The starting design is a nanobody modelled against a calcineurin-like phosphoesterase domain-containing protein, of which the sequence here may be a single domain.

Target: MSEALIQRLVEFAESGNQQKIQLHGHTHQGWIMEISDQALLISTGFAEKTGKELWIDFNDLQNAELSFWDTQKDQWTIFKL

Starting nanobody: QVQLQESGGGLVQAGGSLRLSCAASGTIFRIGSMGWYRQAPGKEREFVATIFRFGNTYYADSVKGRFTISRDNAKNTVYLQMNSLKPEDTAVYYCAVRAVSSSSSSSGPEYWGQGTQVTVSS

Structure prediction before any mutation:
């Protein structure tokens, strides 16, 4: 289960200059800090901006909308797992 | 238990370049982000740039296009290439690191270096 998913999530983390995860009515916009064998860590704050580091389980990620900021298109682009 | 050592600071004329380095040592299992901050005399410390584990970068507006952050994973080292330096870039530059935590938490740097002086003369 997790090897193919982990590879896709690494590709997501390397995409664009920022990532966005929309899940359960919440939006988590930021940068991927880690991908484990069960979950992904996203940081929504940085520097002096208050934010959170949040682990999101793979099961939840498969039900989320993933997007990245595409600097070439100057827009959010949906990333399909 | 993480120690950070900055190097590469110095005196340079406006328009010049410097490359800062920060080597991380100690018991570091995983580093989520590495970055640079600076503090000029009489001012609050301000953000300069960060590089995240998967290569994404984020810069303060005042340095975009002039500064480039990069890292060497084999050496646990982050670099800041500073080009087109201006007198207003004069500051003590600090390296900062955020380790990956096993649980959700607040964001922000956890470990700080002692700083390296950058002085840009006009």
């Amino acid at each position: 289960m997790s090897e193919a998913l982990i590879q896709r999530l690494v590709e997501f983390a390397e995409s664009g200059n920022q990532q966005k995860i929309q899940l359960h009515g919440h939006t988590h916009q930021g940068w991927i800090m880690e991908i484990s064998d069960q979950a992904l860590l996203i940081s929504t704050g940085f520097a002096e901006k208050t934010g959170k580091e949040l682990w999101i389980d793979f099961n939840d990620l498969q039900n989320a909308e993933l997007s990245f900021w595409d600097t070439q298109k100057d827009q959010w682009t949906i990333f399909k797992l | 238990q993480v120690q950070l050592q900055e190097s590469g600071g110095g005196l340079v004329q406006a328009g010049g370049s410097l490359r800062l380095s920060c080597a991380a040592s100690g018991t570091i299992f995983r580093i989520g982000s590495m970055g640079w901050y600076r503090q000029a005399p009489g001012k609050e410390r301000e953000f300069v740039a960060t590089i995240f584990r998967f290569g994404n970068t984020y810069y303060a507006d005042s340095v975009k296009g002039r500064f480039t952050i990069s890292r060497d994973n084999a050496k646990n080292t982050v670099y800041l290439q500073m080009n087109s330096l201006k007198p207003e870039d004069t500051a003590v530059y600090y390296c900062a690191v955020r380790a990956v935590s096993s649980s959700s938490s607040s964001s922000g740097p956890e470990y700080w270096g002692q700083g390296t002086q950058v002085t840009v003369s006009s």

Residues are numbered sequentially along each chain, not by an antibody scheme. All structures and outcomes come from computational prediction, and none has been measured in an experiment.

The nanobody's CDR1 and CDR2 lie across the target strand running from Trp31 to Ile35, where binder Arg30 and Arg53 form salt bridges with target Glu34. CDR2 also reaches a neighbouring helix. CDR3 follows the target strand from Glu53 to Trp55, with a salt bridge from binder Arg98 to target Glu53. Framework residues Tyr37 and Phe47 meet the target loop that spans Gly45 to Lys52.

Each round is compared with the baseline, which is initially this design and is replaced only when a variant improves on it.

## Round 1: S106R

Ser106 in CDR3 only grazes target Gly51, Lys52 and Glu53. S106R is predicted to be strongly deleterious. The nanobody shifts and its Phe54 picks up target Met33, but the arginine merely brushes Glu53. Despite the nearby acid, no salt bridge forms, which suggests that the long, charged side chain fits poorly here.

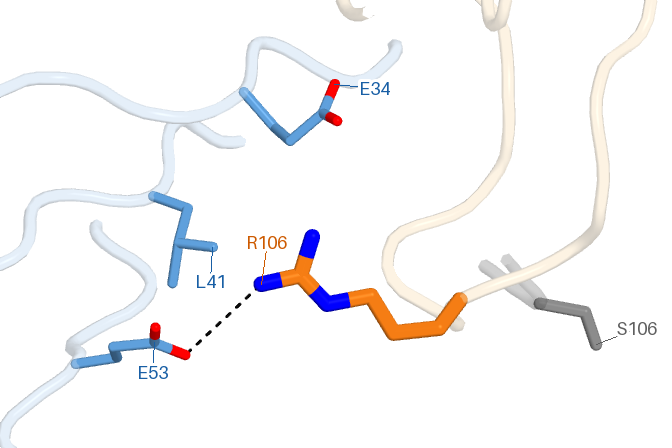
S106R near target Glu34, Leu41 and Glu53, with the old binder overlaid on the new pose, the old side chain gray, the new one orange and target residues blue. The close-ups each come from a single predicted structure, whose polar contacts are dashed; some don't hold up in repeat predictions, and the text doesn't count them.

## Round 2: T50G + S102G

Thr50 in CDR2 rests against target Phe46, while Ser102 in CDR3 lightly touches target Trp55. The double variant is predicted to bind much worse, and it cannot be placed reliably on the target. Lost packing and added backbone flexibility are both plausible causes, but the two substitutions cannot be separated.

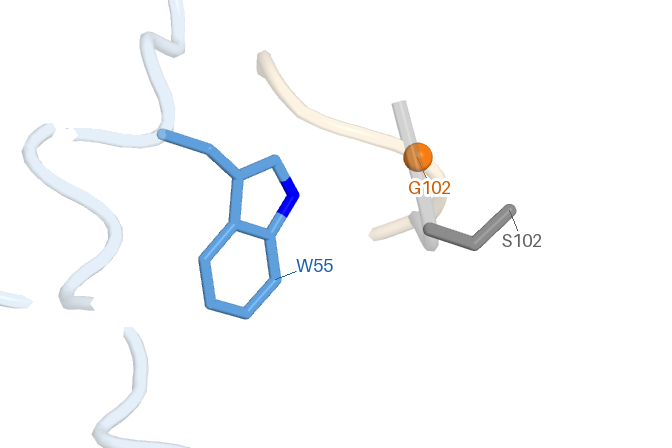
S102G beside target Trp55, with the variant overlaid on the baseline pose.

## Round 3: S107G

Ser107 in CDR3 lies against target Gly45, hydrogen-bonds to its backbone, and forms a main-chain hydrogen bond with target Gly51. S107G is predicted to be deleterious. The glycine keeps no stable contact and binder Thr50 loses target Phe46, although binder Ser105 gains a hydrogen bond to target Glu53. The serine probably helps tether CDR3 to the target loop.

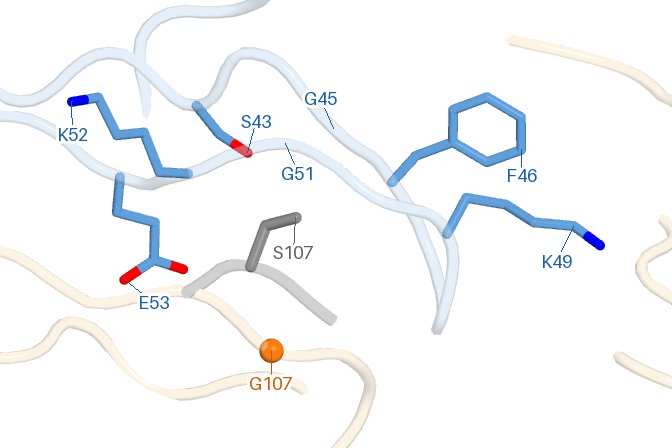
S107G with target Gly45, Phe46, Gly51 and Glu53.

## Round 4: F54L

Phe54 in CDR2 sits between the target's helix (Val10, Ala13) and strand (Ile32, Glu34, Ile35). With F54L, predicted binding is much worse. The nanobody adopts another pose, in which the leucine contacts target Glu34 and Ser36 and hydrogen-bonds to Glu34 through its backbone. Leucine is hydrophobic too, but apparently cannot bridge helix and strand as the flat ring does.

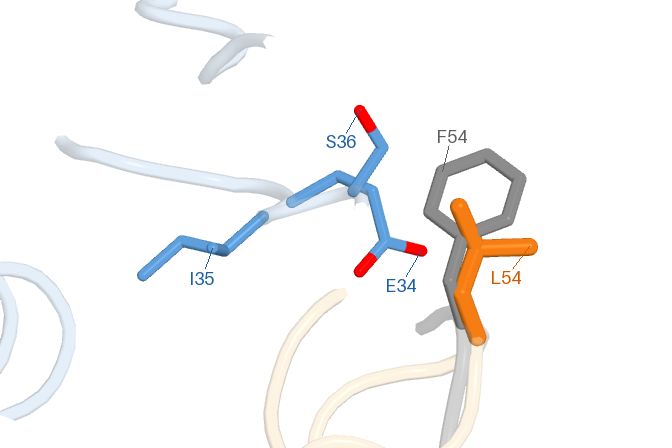
F54L near target Glu34, Ile35 and Ser36, with the old binder overlaid on the new pose.

## Round 5: V100I + S105R

In CDR3, Val100 contacts target Glu34 and Trp55, and Ser105 pairs its backbone with that of target Glu53. Together the substitutions are predicted to be highly deleterious, leaving no dependable binding mode. Both add bulk and may crowd the loop against the target, though either could be responsible.

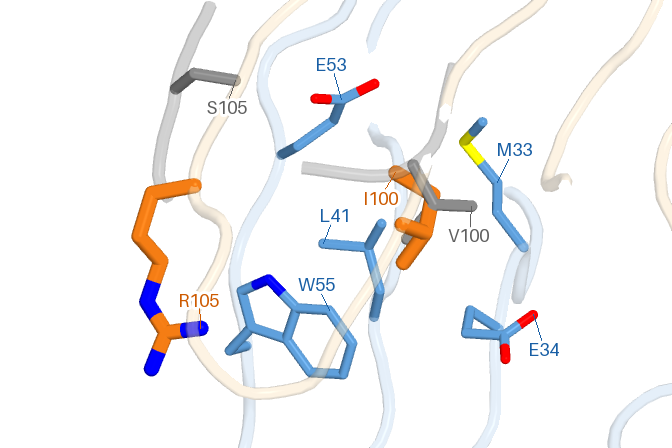
V100I + S105R with target Glu34, Glu53 and Trp55.

## Round 6: F54M

F54M again replaces the binder ring that lies between target Val10, Ala13 and the Ile32 to Ile35 stretch. The variant is predicted to bind far worse, and its position on the target is uncertain. Methionine is similar in size but flexible, so it may lack the rigid face this site seems to need.

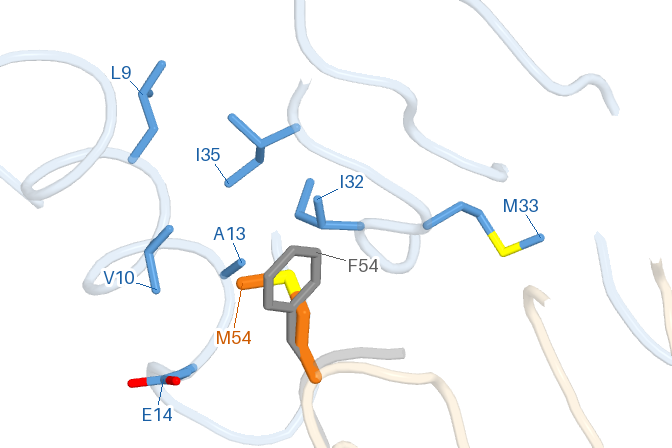
F54M overlaid on the baseline pose, among target Val10, Ala13, Ile32 and Ile35.

## Round 7: S101W

Ser101 in CDR3 uses its backbone to hydrogen-bond with target Trp55. A strongly deleterious effect is predicted for S101W. The new tryptophan only skims Trp55, the hydrogen bond disappears, and binder Ser107 loses its bond to target Gly45. The large ring probably disturbs the loop's fit without supplying useful packing.

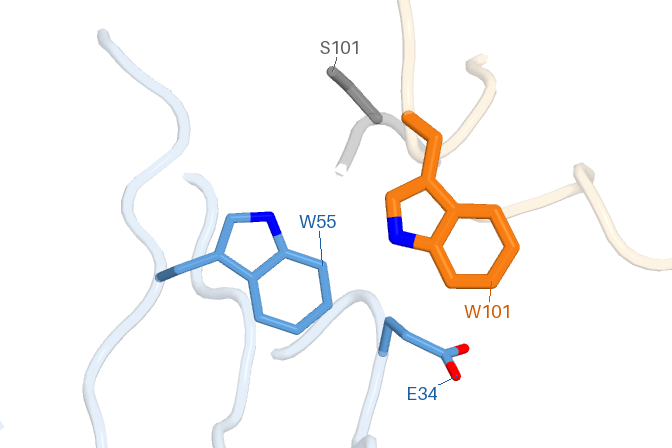
S101W near target Glu34 and Trp55.

## Round 8: F54I

F54I puts a β-branched side chain in place of the binder ring that contacts target Val10, Ala13, Ile32, Glu34 and Ile35. It is predicted to bind much worse, with no well-defined complex. Isoleucine carries its bulk near the backbone and likely leaves part of this site unfilled.

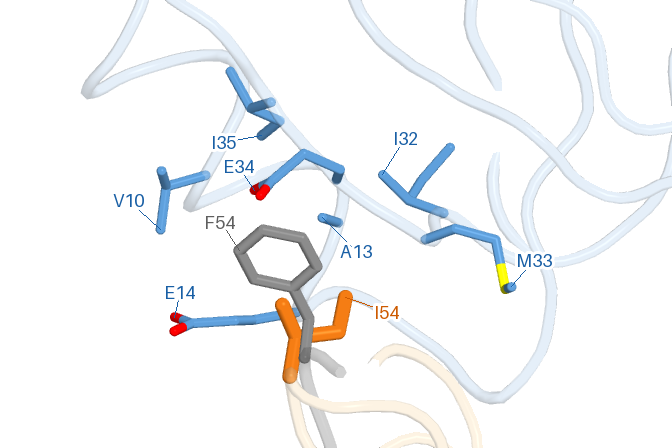
F54I overlaid on the baseline pose, among target Val10, Ala13, Ile32 and Ile35.

## Round 9: N56T

Asn56 in CDR2 hydrogen-bonds to target Gln19 and the backbone of Gly16, and leans on target Trp31. N56T is predicted to be severely deleterious, and no reliable placement emerges. Threonine is shorter and has a single hydroxyl, so it probably cannot reach both partners of the amide.

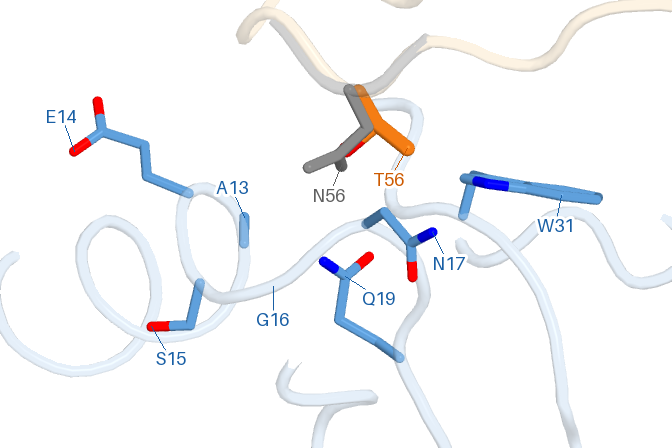
N56T overlaid on the baseline pose, near target Gly16, Gln19 and Trp31.

## Round 10: S33N + F54L

Ser33 in CDR1 contacts target Met33, and binder Phe54 occupies the site between helix and strand. This pair is predicted to bind far worse. In a different pose, binder Asn33 hydrogen-bonds to target Glu14 while Leu54 lies against target Glu34 and Ser36. F54L alone behaves similarly, so S33N brings no evident rescue.

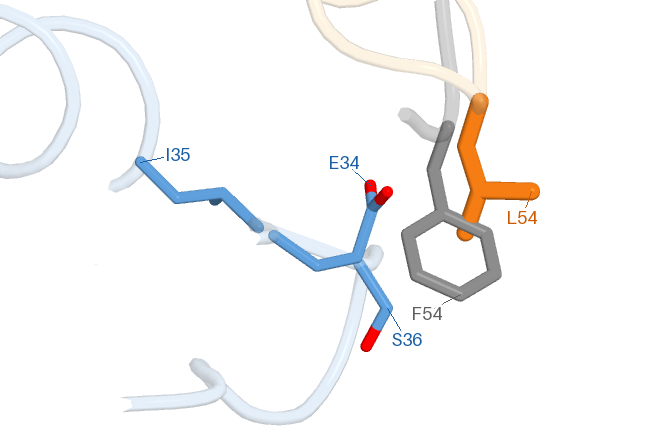
F54L near target Glu34, Ile35 and Ser36, with the old binder overlaid on the new pose.

## Round 11: N56D

N56D swaps an acid for the binder amide that bonds to target Gly16 and Gln19. The prediction is again strongly deleterious, and the nanobody has no trustworthy position. Aspartate keeps the shape but cannot donate a side-chain hydrogen bond and adds a charge. Taken with N56T, this suggests that both reach and amide chemistry matter.

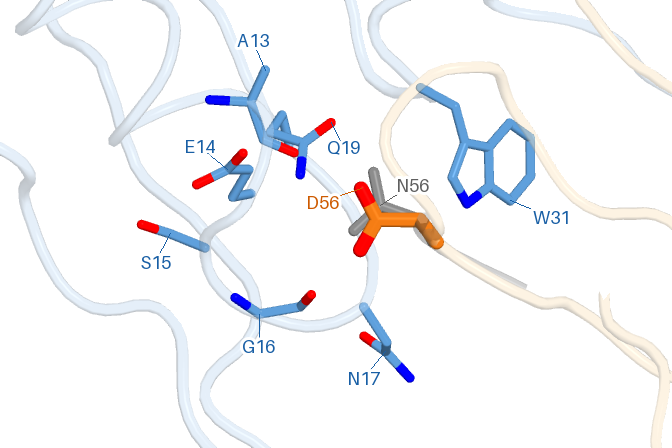
N56D overlaid on the baseline pose, near target Gly16, Gln19 and Trp31.

## Round 12: R53Y

Arg53 in CDR2 lies along target Met33 and Glu34, forming a salt bridge with the latter. R53Y is predicted to bind much worse. The tyrosine makes only glancing contact with Met33, and binder Arg98 and Val100 lose target Met33 and Trp55, respectively. Binder Phe54, Asn56 and Ser104 gain contacts, but these apparently do not offset the lost charge pairing and packing.

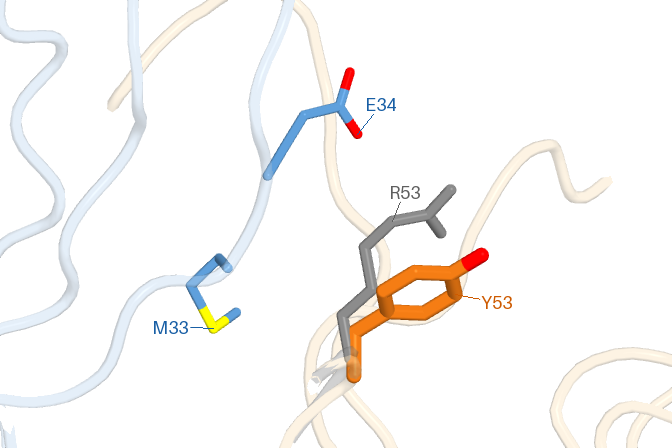
R53Y beside target Met33 and Glu34.

## Round 13: S104D

Ser104 in CDR3 touches target Leu54 and hydrogen-bonds to the backbone of target Trp55. S104D is predicted to be neutral and is not carried forward. The aspartate holds no persistent contact, and binder Ser107 loses its bond to target Gly45. The contacts do not explain why these losses cost so little.

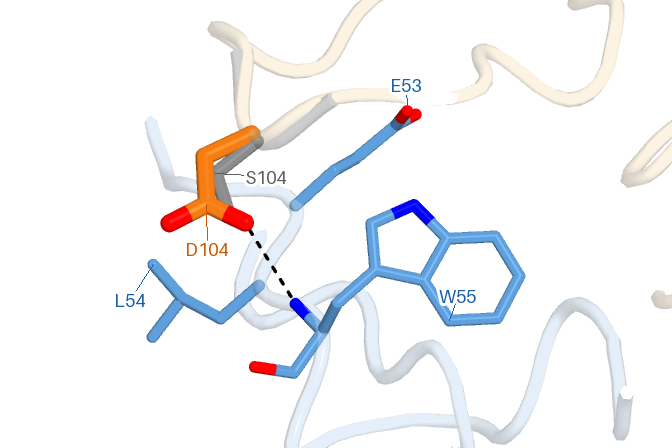
S104D near target Glu53, Leu54 and Trp55.

## Round 14: F54V

F54V shortens the binder side chain that spans from target Val10 and Ala13 to Ile32 and Ile35. Predicted binding is far worse, and the complex is poorly defined. Valine is probably too small to cover the site, and with the earlier substitutions it suggests that hydrophobicity alone is insufficient.

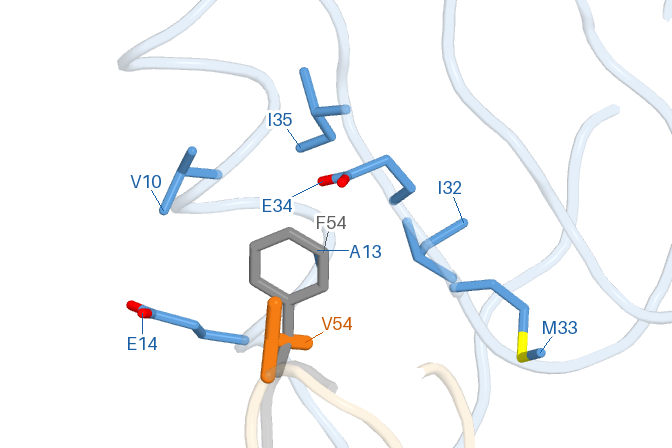
F54V overlaid on the baseline pose, among target Val10, Ala13, Ile32 and Ile35.

## Round 15: S106Y

S106Y replaces the CDR3 serine that makes only marginal contact with target Gly51, Lys52 and Glu53. It is predicted to be beneficial and becomes the baseline. Tyr106 nestles against target Gly45, Phe46, Ala47, Lys49, Gly51 and Glu53, hydrogen-bonds to the backbone of Ala47, and pairs its main chain with Gly51. A rigid ring with a polar tip seems to suit this glycine-containing loop and its accessible backbone, where arginine found no hold.

Elsewhere, binder Tyr37 gains target Glu48, and binder Ser104 pairs its backbone with target Glu53. Binder Phe47, Thr50 and Phe52 all lose contact with target Phe46.

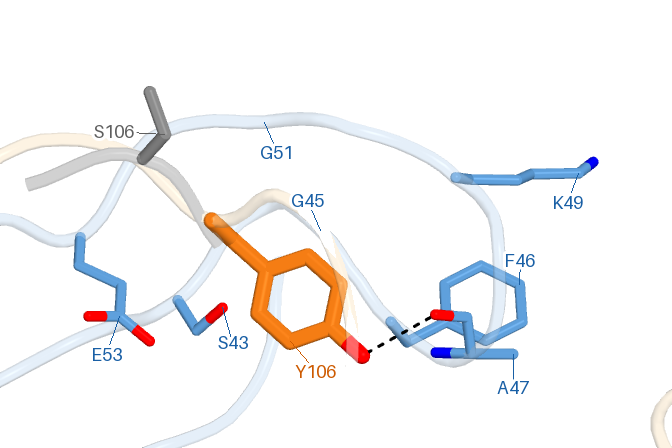
S106Y with target Gly45, Phe46, Ala47, Lys49, Gly51 and Glu53.

## Round 16: F54K + Y106H

Binder Phe54 holds its site between helix and strand, now also touching target Glu14, and binder Tyr106 fills the target loop. Changing both is predicted to be highly deleterious, with no credible docking. Lysine brings a charge to a largely nonpolar site, and histidine lacks tyrosine's reach. Given the other Phe54 variants, F54K could suffice, so the effect of Y106H is unknown.

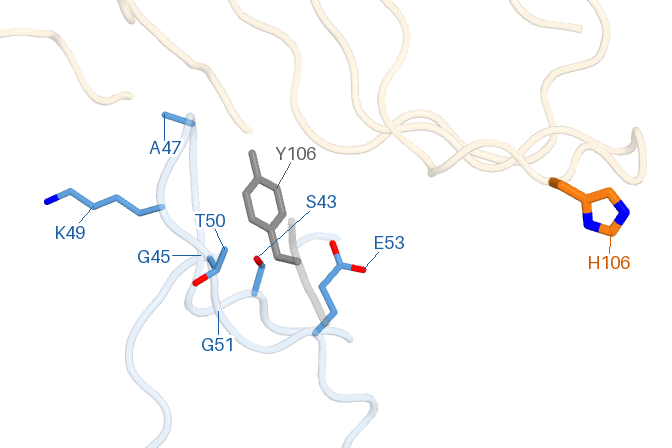
Y106H overlaid on the baseline pose, near target Gly45, Ala47, Gly51 and Glu53.

## Round 17: R53H + T57A

In CDR2, Arg53 contacts target Met33 and pairs with target Glu34, while Thr57 just reaches target Asn17. The variant is predicted to bind considerably worse, a large loss that leaves the baseline in place. His53 only brushes Met33, and Ala57 has no lasting contact. Binder Ser33, Asn56 and Val100 lose target Met33, Asn17 and Trp55, respectively. The resemblance to R53Y points to loss of the arginine, though T57A may contribute.

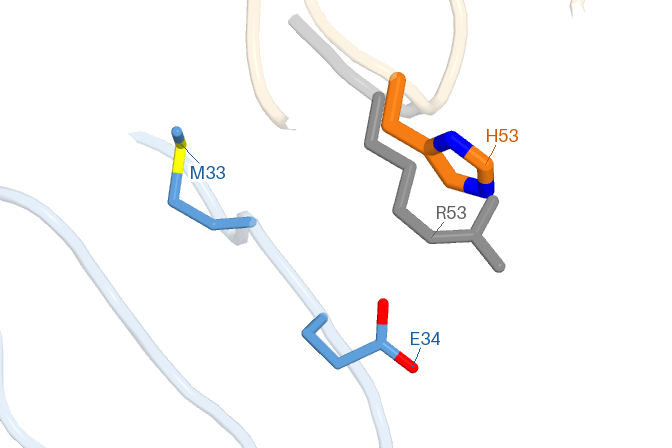
R53H beside target Met33 and Glu34.

## Round 18: F52W + Y58L

In the baseline's CDR2, Phe52 contacts target Trp31 and Met33, and Tyr58 lies against target Phe46. The pair is predicted to bind better and is carried forward. Trp52 contacts target Trp31 and Phe46, while Leu58 keeps the contact with Phe46. Target Met33 is no longer engaged by binder positions 52 or 33. The larger indole may bridge the two target aromatics, with leucine leaving it room, but neither substitution is tested alone.

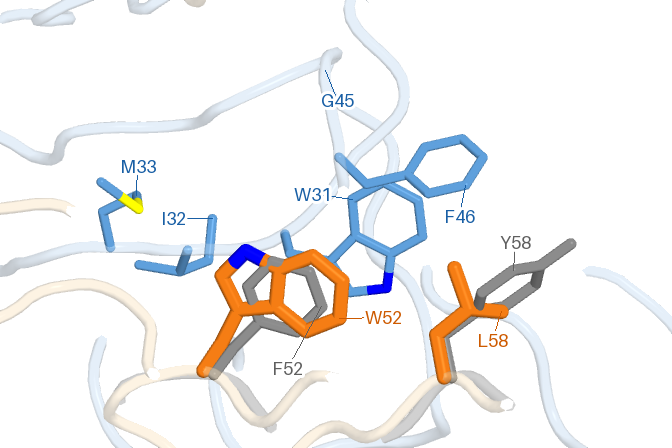
F52W + Y58L with target Trp31, Met33 and Phe46.

## The final design

The best design overall carries F52W + Y58L + S106Y. It is predicted to bind better than the starting nanobody, and its interface is modelled with confidence.

Final nanobody: QVQLQESGGGLVQAGGSLRLSCAASGTIFRIGSMGWYRQAPGKEREFVATIWRFGNTLYADSVKGRFTISRDNAKNTVYLQMNSLKPEDTAVYYCAVRAVSSSSSYSGPEYWGQGTQVTVSS

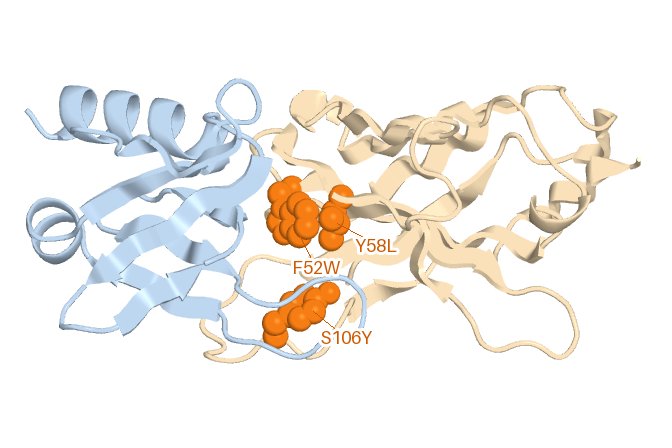
The final complex, with the target pale blue, the binder pale orange and the side chains that differ from the start as orange spheres.

The predictions favor aromatic side chains at well-matched sites. Binder Phe54 bridges the target's Val10 and Ala13 helix and its Ile32 to Ile35 strand, and no aliphatic replacement tried can stand in for it. Binder Tyr106 fills the target's Gly45 to Gly51 loop and bonds to its backbone. Binder Trp52 and Leu58, favored as a pair, cover the hydrophobic surface of target Trp31 and Phe46.

Around these, the predictions favor an amide at binder position 56 for target Gly16 and Gln19, and arginine at 53 against target Met33 and Glu34, although its salt bridge is not evident in the final model. There, binder Arg30, Arg45 and Arg98 pair with target Glu34, Glu48 and Glu53, respectively, but these arginines are never varied. CDR3 also holds target Trp55 through Val100 and the backbone of Ser101, while position 104 tolerates aspartate in the starting design.

The predictions disfavor tryptophan at binder position 101, arginine at 106, tyrosine at 53, and threonine or aspartate at 56. In the starting design they also disfavor glycine at 107, the paired glycines at 50 and 102, and enlarging 100 and 105 together. Added bulk appears to help only where it matches the target's shape and chemistry.